Target: Regulator of ribonuclease activity B, from Gammaproteobacteria.

Target sequence: MTWPNDADGDVMRRLQNAGFDFSKKYKVDFNIDFDHWPLDKSEVQRILSLYPTAEFINPDEEDRKNGITTGYVLLVFNSEVSYEYVIATQKSLSQEMSVIGGVCESWGVMHG

Starting nanobody, numbered sequentially along the chain: DVQLVESGGGLVHPGGSLRLSCAASGRTYILRAMGWFRQAPGKDREFVAAIYRRSDYTYYADSVQGRFTISRDNDKNSVYLQMNSLKPEDTAVYYCAAEASRRFYYFELDADYWGRGTQVTVSS

Predicted structure:
Amino acid sequence: MTWPNDADGDVMRRLQNAGFDFSKKYKVDFNIDFDHWPLDKSEVQRILSLYPTAEFINPDEEDRKNGITTGYVLLVFNSEVSYEYVIATQKSLSQEMSVIGGVCESWGVMHG
Amino acid sequence: DVQLVESGGGLVHPGGSLRLSCAASGRTYILRAMGWFRQAPGKDREFVAAIYRRSDYTYYADSVQGRFTISRDNDKNSVYLQMNSLKPEDTAVYYCAAEASRRFYYFELDADYWGRGTQVTVSS
């Protein structure tokens, strides 16, 4: 397989070199960061109307003590991992969340 | 920086139980997740279980699903692995591992921090 020379393409090459099974489905995480926190009621309802299983991850006391004052939204989808999928998903989530100050620039798999 | 210290390993008979602990110290606020790997003599290190620092999502290797339970105590910056119904093939050094927050992650491949390990031996 051939991927673009960018950060996500580099990830795909690294996964291929490690023998990753691209035909298998994984629990794929997408993390949405916001420019403000907490989200207000209408913002939470907007997110839940699109993604009912969204988890809202608050900063804890240790985070705040160290200057981390915003949380994030965690979305977990069951999907194959492909360059096209992760790029499209990050872009779609960023577009959907931009009106409330959100951006998706991070994704991952804990186990697969 | 982050340090991980495991404890709770030991010798048990098949069918027995052990509870492993891992305490994190240092810049723990940068961590996304913690978990456990194990390595038996002559084998590659393998993933066992993981949990997010601030979420209830948990992950298990197929070989331990239903027998092992990962949990956390954020007040103590610690994670625990309750291992039940132990089998001889669970014999290994168990390593605590942690993943820092990054743009991309695959915990099984890319864990950033590692403990020194604790020996678990399951023997008749």
């Amino acid at each position: 397989m051939t991927w673009p020379n960018d950060a996500d393409g580099d990830v795909m090459r690294r996964l291929q070199n490690a023998g990753f099974d691209f035909s298998k489905k994984y629990k794929v995480d997408f993390n949405i960061d916001f420019d403000h926190w907490p989200l207000d009621k209408s913002e939470v309802q907007r997110i839940l109307s699109l993604y009912p299983t969204a988890e809202f991850i608050n900063p804890d006391e240790e985070d705040r003590k160290n200057g981390i004052t915003t949380g994030y939204v965690l979305l977990v989808f069951n999907s194959e991992v492909s360059y096209e999928y992760v790029i499209a998903t990050q872009k779609s989530l960023s577009q959907e969340m931009s009106v409330i100050g959100g951006v998706c620039e991070s994704w991952g798999v804990m186990h697969g | 920086d982050v340090q991980l210290v495991e404890s709770g390993g030991g010798l048990v008979h098949p069918g027995g139980s052990l509870r492993l602990s891992c305490a994190a110290s240092g810049r723990t606020y940068i961590l996304r997740a913690m978990g456990w790997f194990r390595q038996a003599p002559g084998k590659d290190r393998e993933f066992v279980a993981a949990i997010y620092r601030r979420s209830d999502y948990t992950y298990y290797a197929d070989s331990v699903q239903g027998r092992f339970t990962i949990s956390r105590d954020n007040d103590k910056n610690s994670v625990y692995l309750q291992m039940n119904s132990l089998k001889p093939e669970d014999t290994a050094v168990y390593y605590c591992a942690a993943e820092a927050s990054r743009r991309f992650y695959y915990f099984e491949l890319d864990a950033d921090y590692w403990g020194r390990g604790t020996q678990v031996t399951v023997s008749s």

All structures here were modelled, so every effect on binding is a prediction, not a measurement.

## Round 1

Binder arginine 103, in CDR3, was changed to proline. The arginine had rested against target Ser106 and hydrogen-bonded to the backbones of Glu105 and Trp107. The modelled interface deteriorated relative to the starting design. Proline kept only the backbone bond to Trp107, suggesting that a long, positive side chain was useful near acidic Glu105.

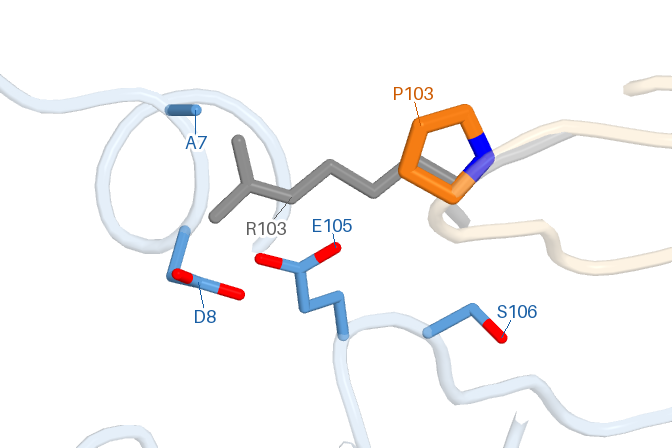
Arginine 103 to proline, with the old side chain gray, the new one orange, and target Ala7, Asp8, Glu105 and Ser106 blue. Throughout, dashed lines are the polar contacts of just the one model drawn; a bond that most other predictions lack is treated as absent in the text.

## Round 2

The same arginine 103 was changed to leucine, which scored below the starting design. Leucine only grazed target Glu105, Ser106 and Trp107, so hydrophobic bulk seemed a poor replacement for the polar contacts.

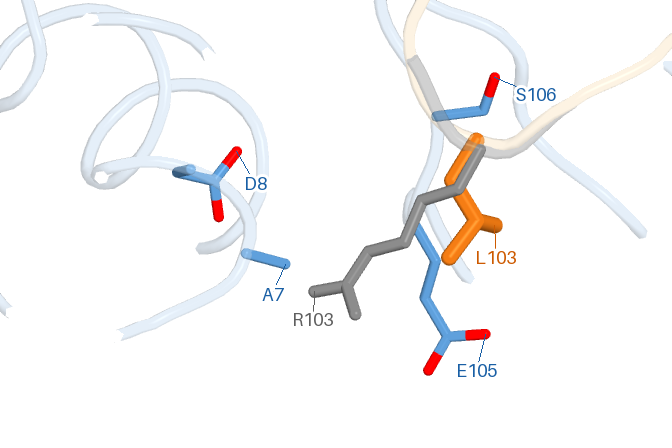
Arginine 103 to leucine, near target Glu105 and Ser106.

## Round 3

Arginine 103 to lysine was paired with phenylalanine 104 to arginine. The phenylalanine had lain against target Val11, Arg14 and Trp107. Computed binding went up, and this became the current lead.

The binder shifted. Its Lys103 just brushed target Ser106, while its Arg104 formed salt bridges with target Asp33 and Glu105. Better charge pairing may explain the gain, though neither change was tested alone.

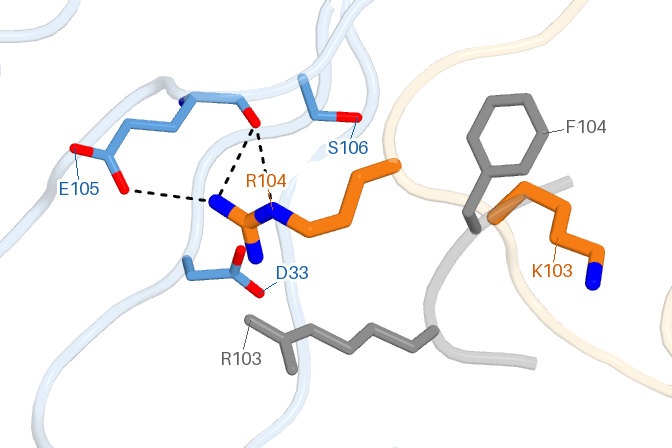
Arginine 103 to lysine and phenylalanine 104 to arginine near target Asp33, Glu105 and Ser106, with the old binder overlaid on the new pose.

## Round 4

This round combined tyrosine 57 to threonine in CDR2 with alanine 100 to proline and glutamate 108 to proline in CDR3. The tyrosine had touched target Thr53, Glu55, Leu74 and Val76, the alanine had no steady partner, and the glutamate had paired backbones with target Val109.

The combination was predicted to be very harmful, and no reliable binding pose emerged. Proline lacks an amide hydrogen and may have disrupted the backbone pairing, but the three effects could not be separated.

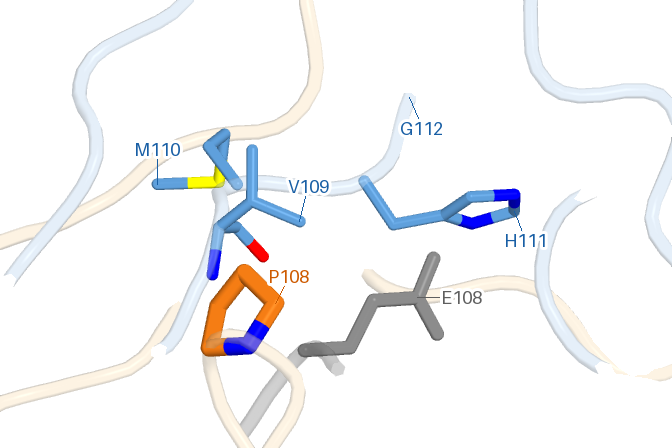
Glutamate 108 to proline, beside target Val109, Met110, His111 and Gly112.

## Round 5

Serine 101, a CDR3 residue without a lasting target contact, was changed to arginine. Computed binding went down sharply. The arginine gained a salt bridge to target Asp63, but binder Arg54 and Tyr57 lost hydrogen bonds to target Asn58 and Thr53, respectively. It may have disturbed CDR2 by crowding an acidic site that loop already used.

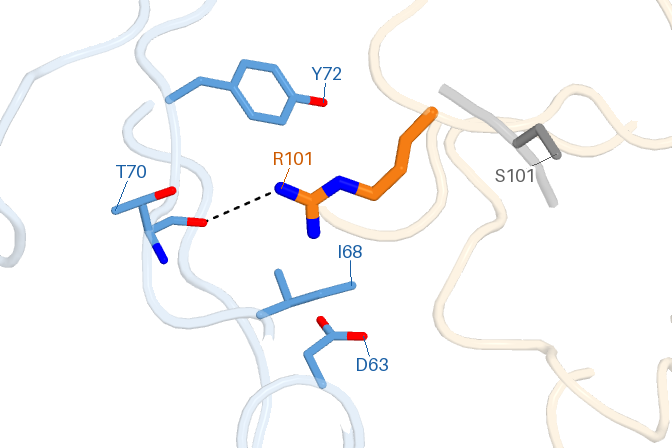
Serine 101 to arginine, near target Asp63, Ile68, Thr70 and Tyr72.

## Round 6

Tyrosine 106 in CDR3 was changed to valine. It had hydrogen-bonded to target Asp29 and Asn31 and paired backbones with Trp107 and Val109. The modelled interface improved, and the change was carried forward.

The pose moved again, placing the valine against Leu15 on a target helix, and binder Arg53 regained a salt bridge to target Asp63. Binder Tyr106 had been occupying the site first held by its neighbour Tyr105, so valine probably favored the loop's original alignment while giving Leu15 a compact hydrophobic partner.

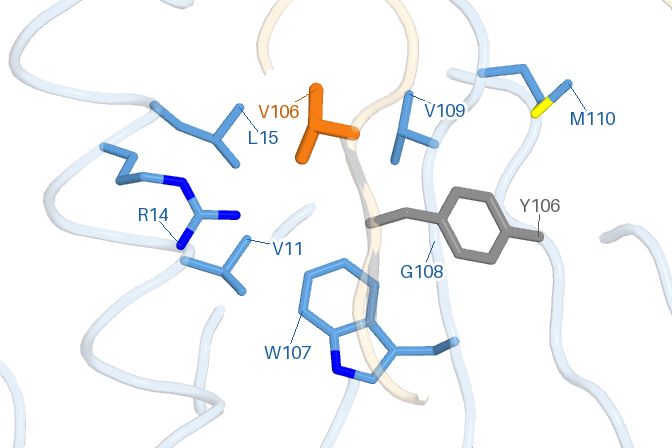
Tyrosine 106 to valine, among target Leu15, Trp107, Val109 and Met110.

## Round 7

Two CDR2 changes came together: aspartate 56 to arginine and tyrosine 57 to threonine. The aspartate had skimmed target Glu55, and the tyrosine had covered target Leu74 and Val76. The pair was expected to reduce affinity and was dropped. Neither new residue held a steady contact, so the lost hydrophobic packing apparently went uncompensated.

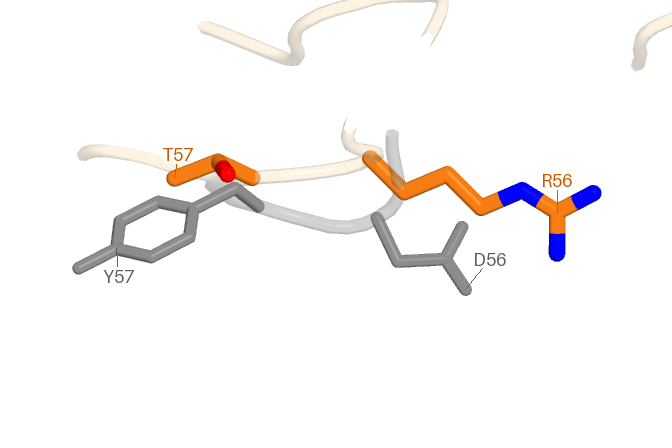
Aspartate 56 to arginine and tyrosine 57 to threonine, with the old binder overlaid on the new pose.

## Round 8

Arginine 32 in CDR1, in light contact with target Asn31, Tyr72 and Ser106, was changed to threonine. The variant scored below the current lead. Threonine made no stable contact, perhaps because it was too short to reach.

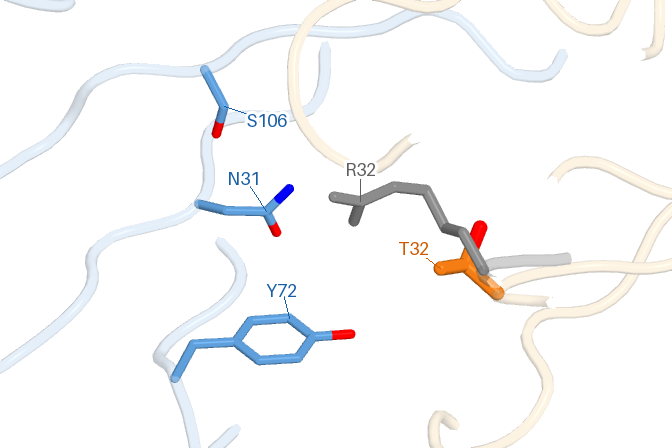
Arginine 32 to threonine, near target Asn31, Tyr72 and Ser106.

## Round 9

Serine 55 to phenylalanine was combined with threonine 58 to tryptophan, both in CDR2. The serine had hydrogen-bonded to target Glu55, and the threonine had just reached target Lys27. The modelled interface deteriorated severely, leaving no dependable pose. Two large rings may not have fitted against the target's strands, and phenylalanine could not supply serine's hydroxyl.

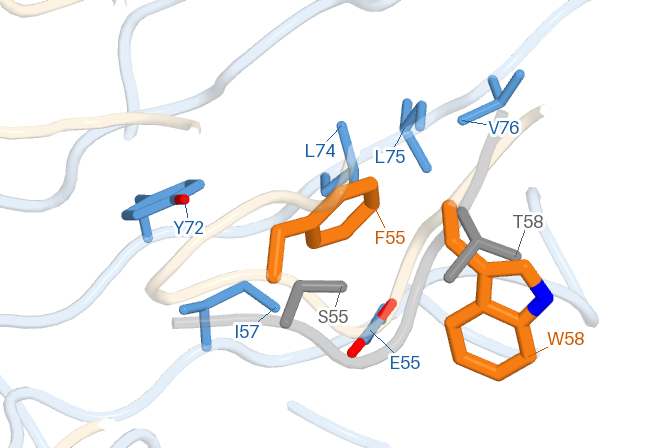
Serine 55 to phenylalanine and threonine 58 to tryptophan, overlaid on the earlier pose near target Glu55, Ile57 and Leu74.

## Round 10

The changes, again in CDR2, were arginine 54 to alanine and tyrosine 59 to isoleucine. The arginine had touched target Ile57 and formed a salt bridge with Asp63. The tyrosine had lain against target Lys27 and Met110 and hydrogen-bonded to Asp29.

Computed binding dropped steeply, and the binder could not be placed with confidence. Removing two polar anchors at once was a plausible cause.

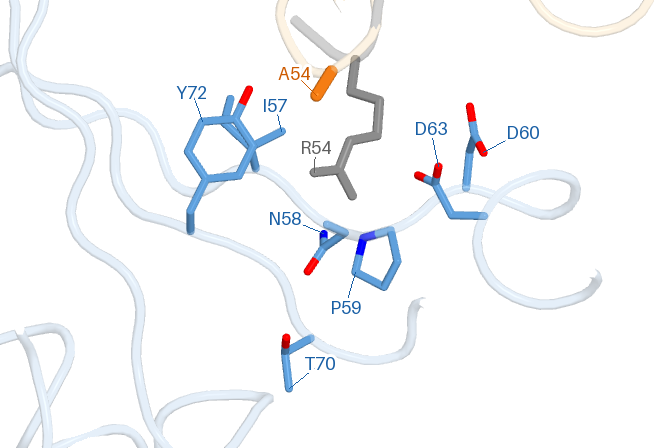
Arginine 54 to alanine, overlaid on the earlier pose near target Ile57, Asp60 and Asp63.

## Round 11

Tyrosine 29 in CDR1, which leaned on target Glu62 and Asn66, was changed to leucine. This was predicted to be strongly harmful. Leucine held neither contact, and binder Tyr105 and Leu109 lost their packing against target Met110 and Leu15. Reaching the target helix at Glu62 probably called for a broad aromatic ring.

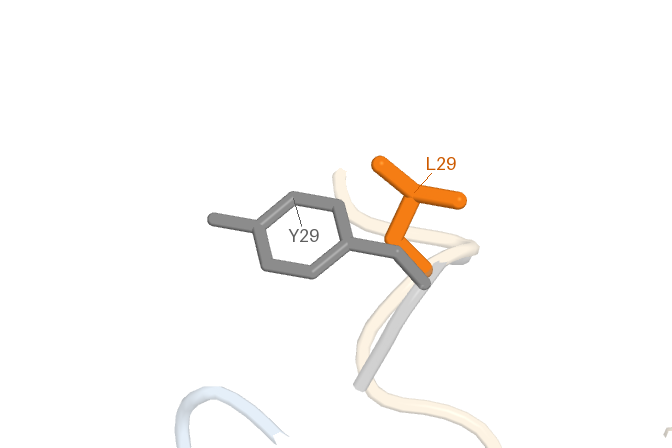
Tyrosine 29 to leucine, with the old binder overlaid on the new pose.

## Round 12

Alanine 33 to asparagine in CDR1 joined tyrosine 52 to isoleucine and tyrosine 57 to threonine in CDR2. The alanine had touched target Met110. Binder Tyr52 had hydrogen-bonded to target Asp29 and touched Leu74 and Met110, while binder Tyr57 had covered target Leu74 and Val76. The modelled interface improved greatly, and all three changes entered the current lead.

The asparagine and isoleucine kept the packing on target Met110, and the isoleucine stayed against Leu74. The threonine also touched Leu74 and hydrogen-bonded to target Glu55. Nearby, binder Arg32 bonded to target Tyr72, and binder Ala50 reached Met110. Trimming two tyrosines may have let the surfaces settle closer. Since Thr57 had also appeared in two rejected variants, any benefit from it may have depended on its neighbours.

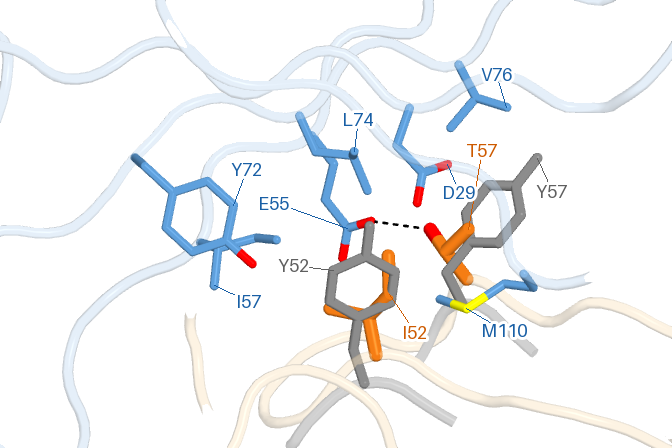
Tyrosine 52 to isoleucine and tyrosine 57 to threonine, against target Asp29, Glu55, Leu74 and Met110.

## Round 13

This round made three changes: asparagine 33 to alanine, lysine 103 to arginine and arginine 104 to serine. The asparagine had touched target Met110, and the lysine had formed a salt bridge with target Glu105. The arginine had stretched across target Ala7, Val11 and Trp107, with a salt bridge to Asp8 and a hydrogen bond to Gln90.

The variant scored far below the current lead and had no trustworthy pose. The first two changes restored starting residues, making the loss of binder Arg104 the likeliest cause, though it was not isolated.

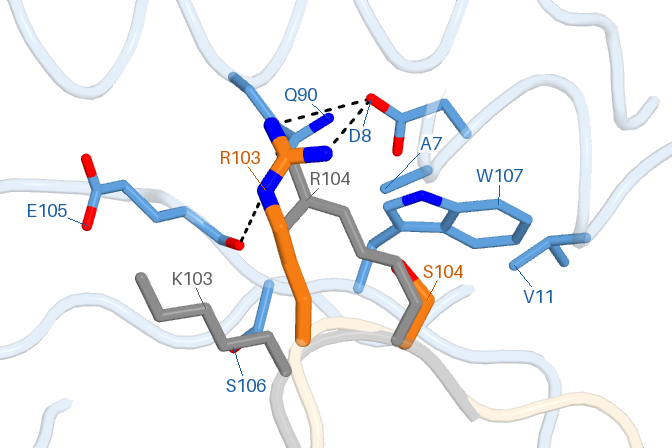
Lysine 103 to arginine and arginine 104 to serine, near target Asp8, Gln90, Glu105 and Trp107.

## Round 14

Arginine 32 to asparagine was paired with valine 106 to threonine. The arginine had hydrogen-bonded to target Tyr72, and the valine had nestled against target Leu15 and Val109. The changes were expected to reduce affinity.

Asparagine scarcely reached Tyr72, and threonine kept only Leu15. A new salt bridge from binder Arg102 to target Asp33 apparently did not offset the shorter reach, the hydroxyl in a hydrophobic site, or both.

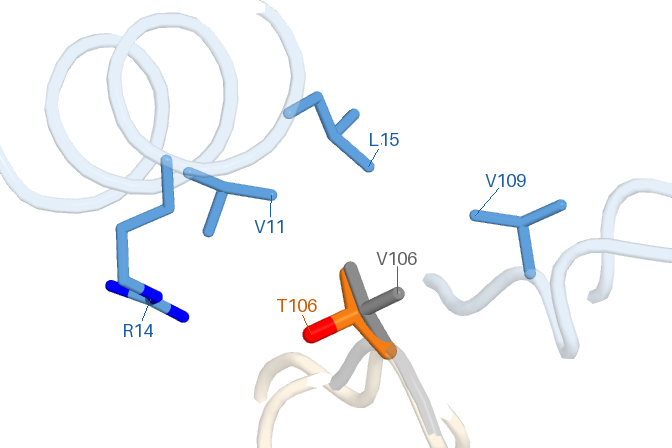
Valine 106 to threonine, beside target Val11, Arg14, Leu15 and Val109.

## Round 15

Threonine 57 to alanine came with glutamate 108 to arginine. The threonine had engaged target Glu55 and Leu74. The glutamate had rested on target His111 and bonded to the backbones of Met110 and Gly112.

Computed binding went down markedly, with no credible pose. Alanine could not keep the Glu55 bond, and reversing the charge may have unsettled CDR3 at the end of the target chain.

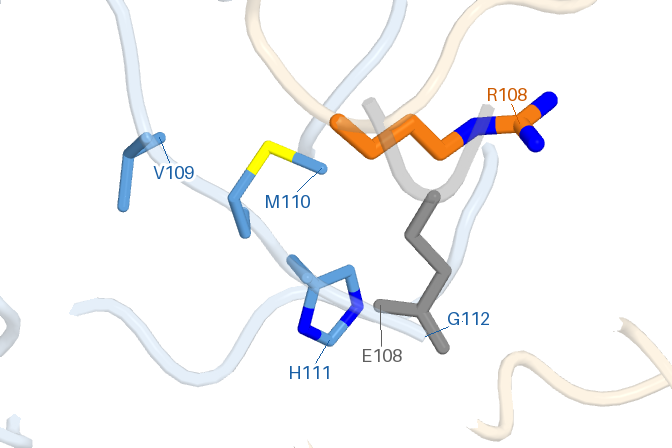
Glutamate 108 to arginine, beside target Met110, His111 and Gly112.

## Round 16

The changes were tyrosine 29 to phenylalanine, arginine 54 to asparagine and glutamate 99 to leucine. The tyrosine had touched target Glu62, Asn66 and Ile68. The arginine had run along target Ile57 through Asp60, with a salt bridge to Asp63. The glutamate, in CDR3, had no steady partner.

The set was predicted to be harmless but no better, and was not kept. Phenylalanine preserved the tyrosine's contacts, suggesting that the ring mattered more than the hydroxyl. Asparagine hydrogen-bonded to target Asp60 and Asp63, perhaps standing in for the salt bridge.

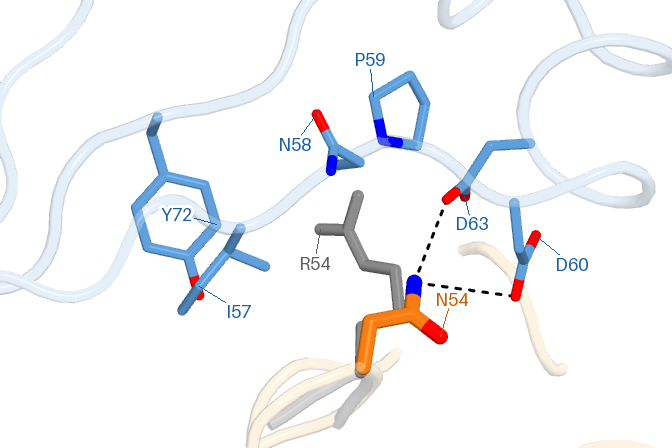
Arginine 54 to asparagine, near target Ile57, Asp60 and Asp63.

## Round 17

Valine 106, seated against target Leu15 and Val109, was changed to aspartate. The modelled interface deteriorated badly. Aspartate kept both contacts and added a hydrogen bond to target His111, while binder Tyr60 lost its bond to that histidine. The cost of burying a charge among hydrophobic residues probably outweighed the new bond.

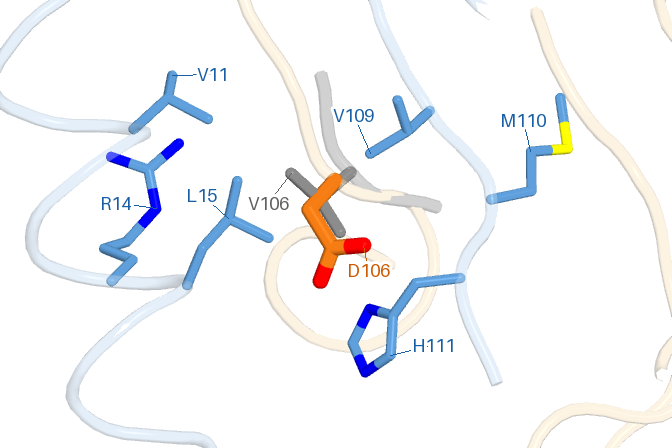
Valine 106 to aspartate, beside target Leu15, Val109 and His111.

## What the predictions favored

The best design came from round 12, included the changes from rounds 3 and 6, and scored far above the start with a confidently modelled interface.

Final sequence: DVQLVESGGGLVHPGGSLRLSCAASGRTYILRNMGWFRQAPGKDREFVAAIIRRSDTTYYADSVQGRFTISRDNDKNSVYLQMNSLKPEDTAVYYCAAEASRKRYVFELDADYWGRGTQVTVSS

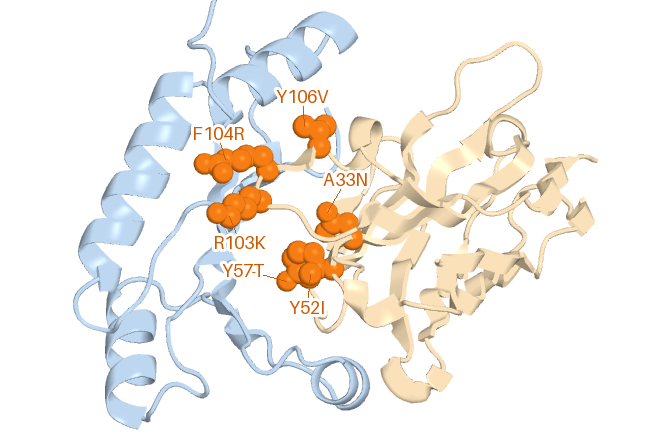
The final complex, with the target pale blue, the binder pale orange, and side chains that differ from the start as orange spheres.

The predictions favored a CDR3 whose backbone paired with target Trp107 through Met110, with binder Tyr105 bonding to target Asp29 and Asn31. Positive side chains at binder positions 103 and 104 suited target Glu105 and Asp8, and a compact hydrophobic one at 106 suited target Leu15 and Val109.

In CDR2, they favored Ile52 and Thr57 over target Leu74, in combination with Asn33 of CDR1. Hydrogen-bond donors at binder positions 53, 54, 55 and 59 met target Asp60, Asp63, Glu55 and Asp29. CDR1 did best with an aromatic ring at 29 and a long arginine at 32.

Single binder changes to avoid, by these predictions, were leucine at 29, threonine at 32, arginine at 101, proline or leucine at 103, and aspartate at 106. Bulky rings at 55 and 58, serine at 104, and proline or arginine at 108 were also disfavored, though tested only in combinations.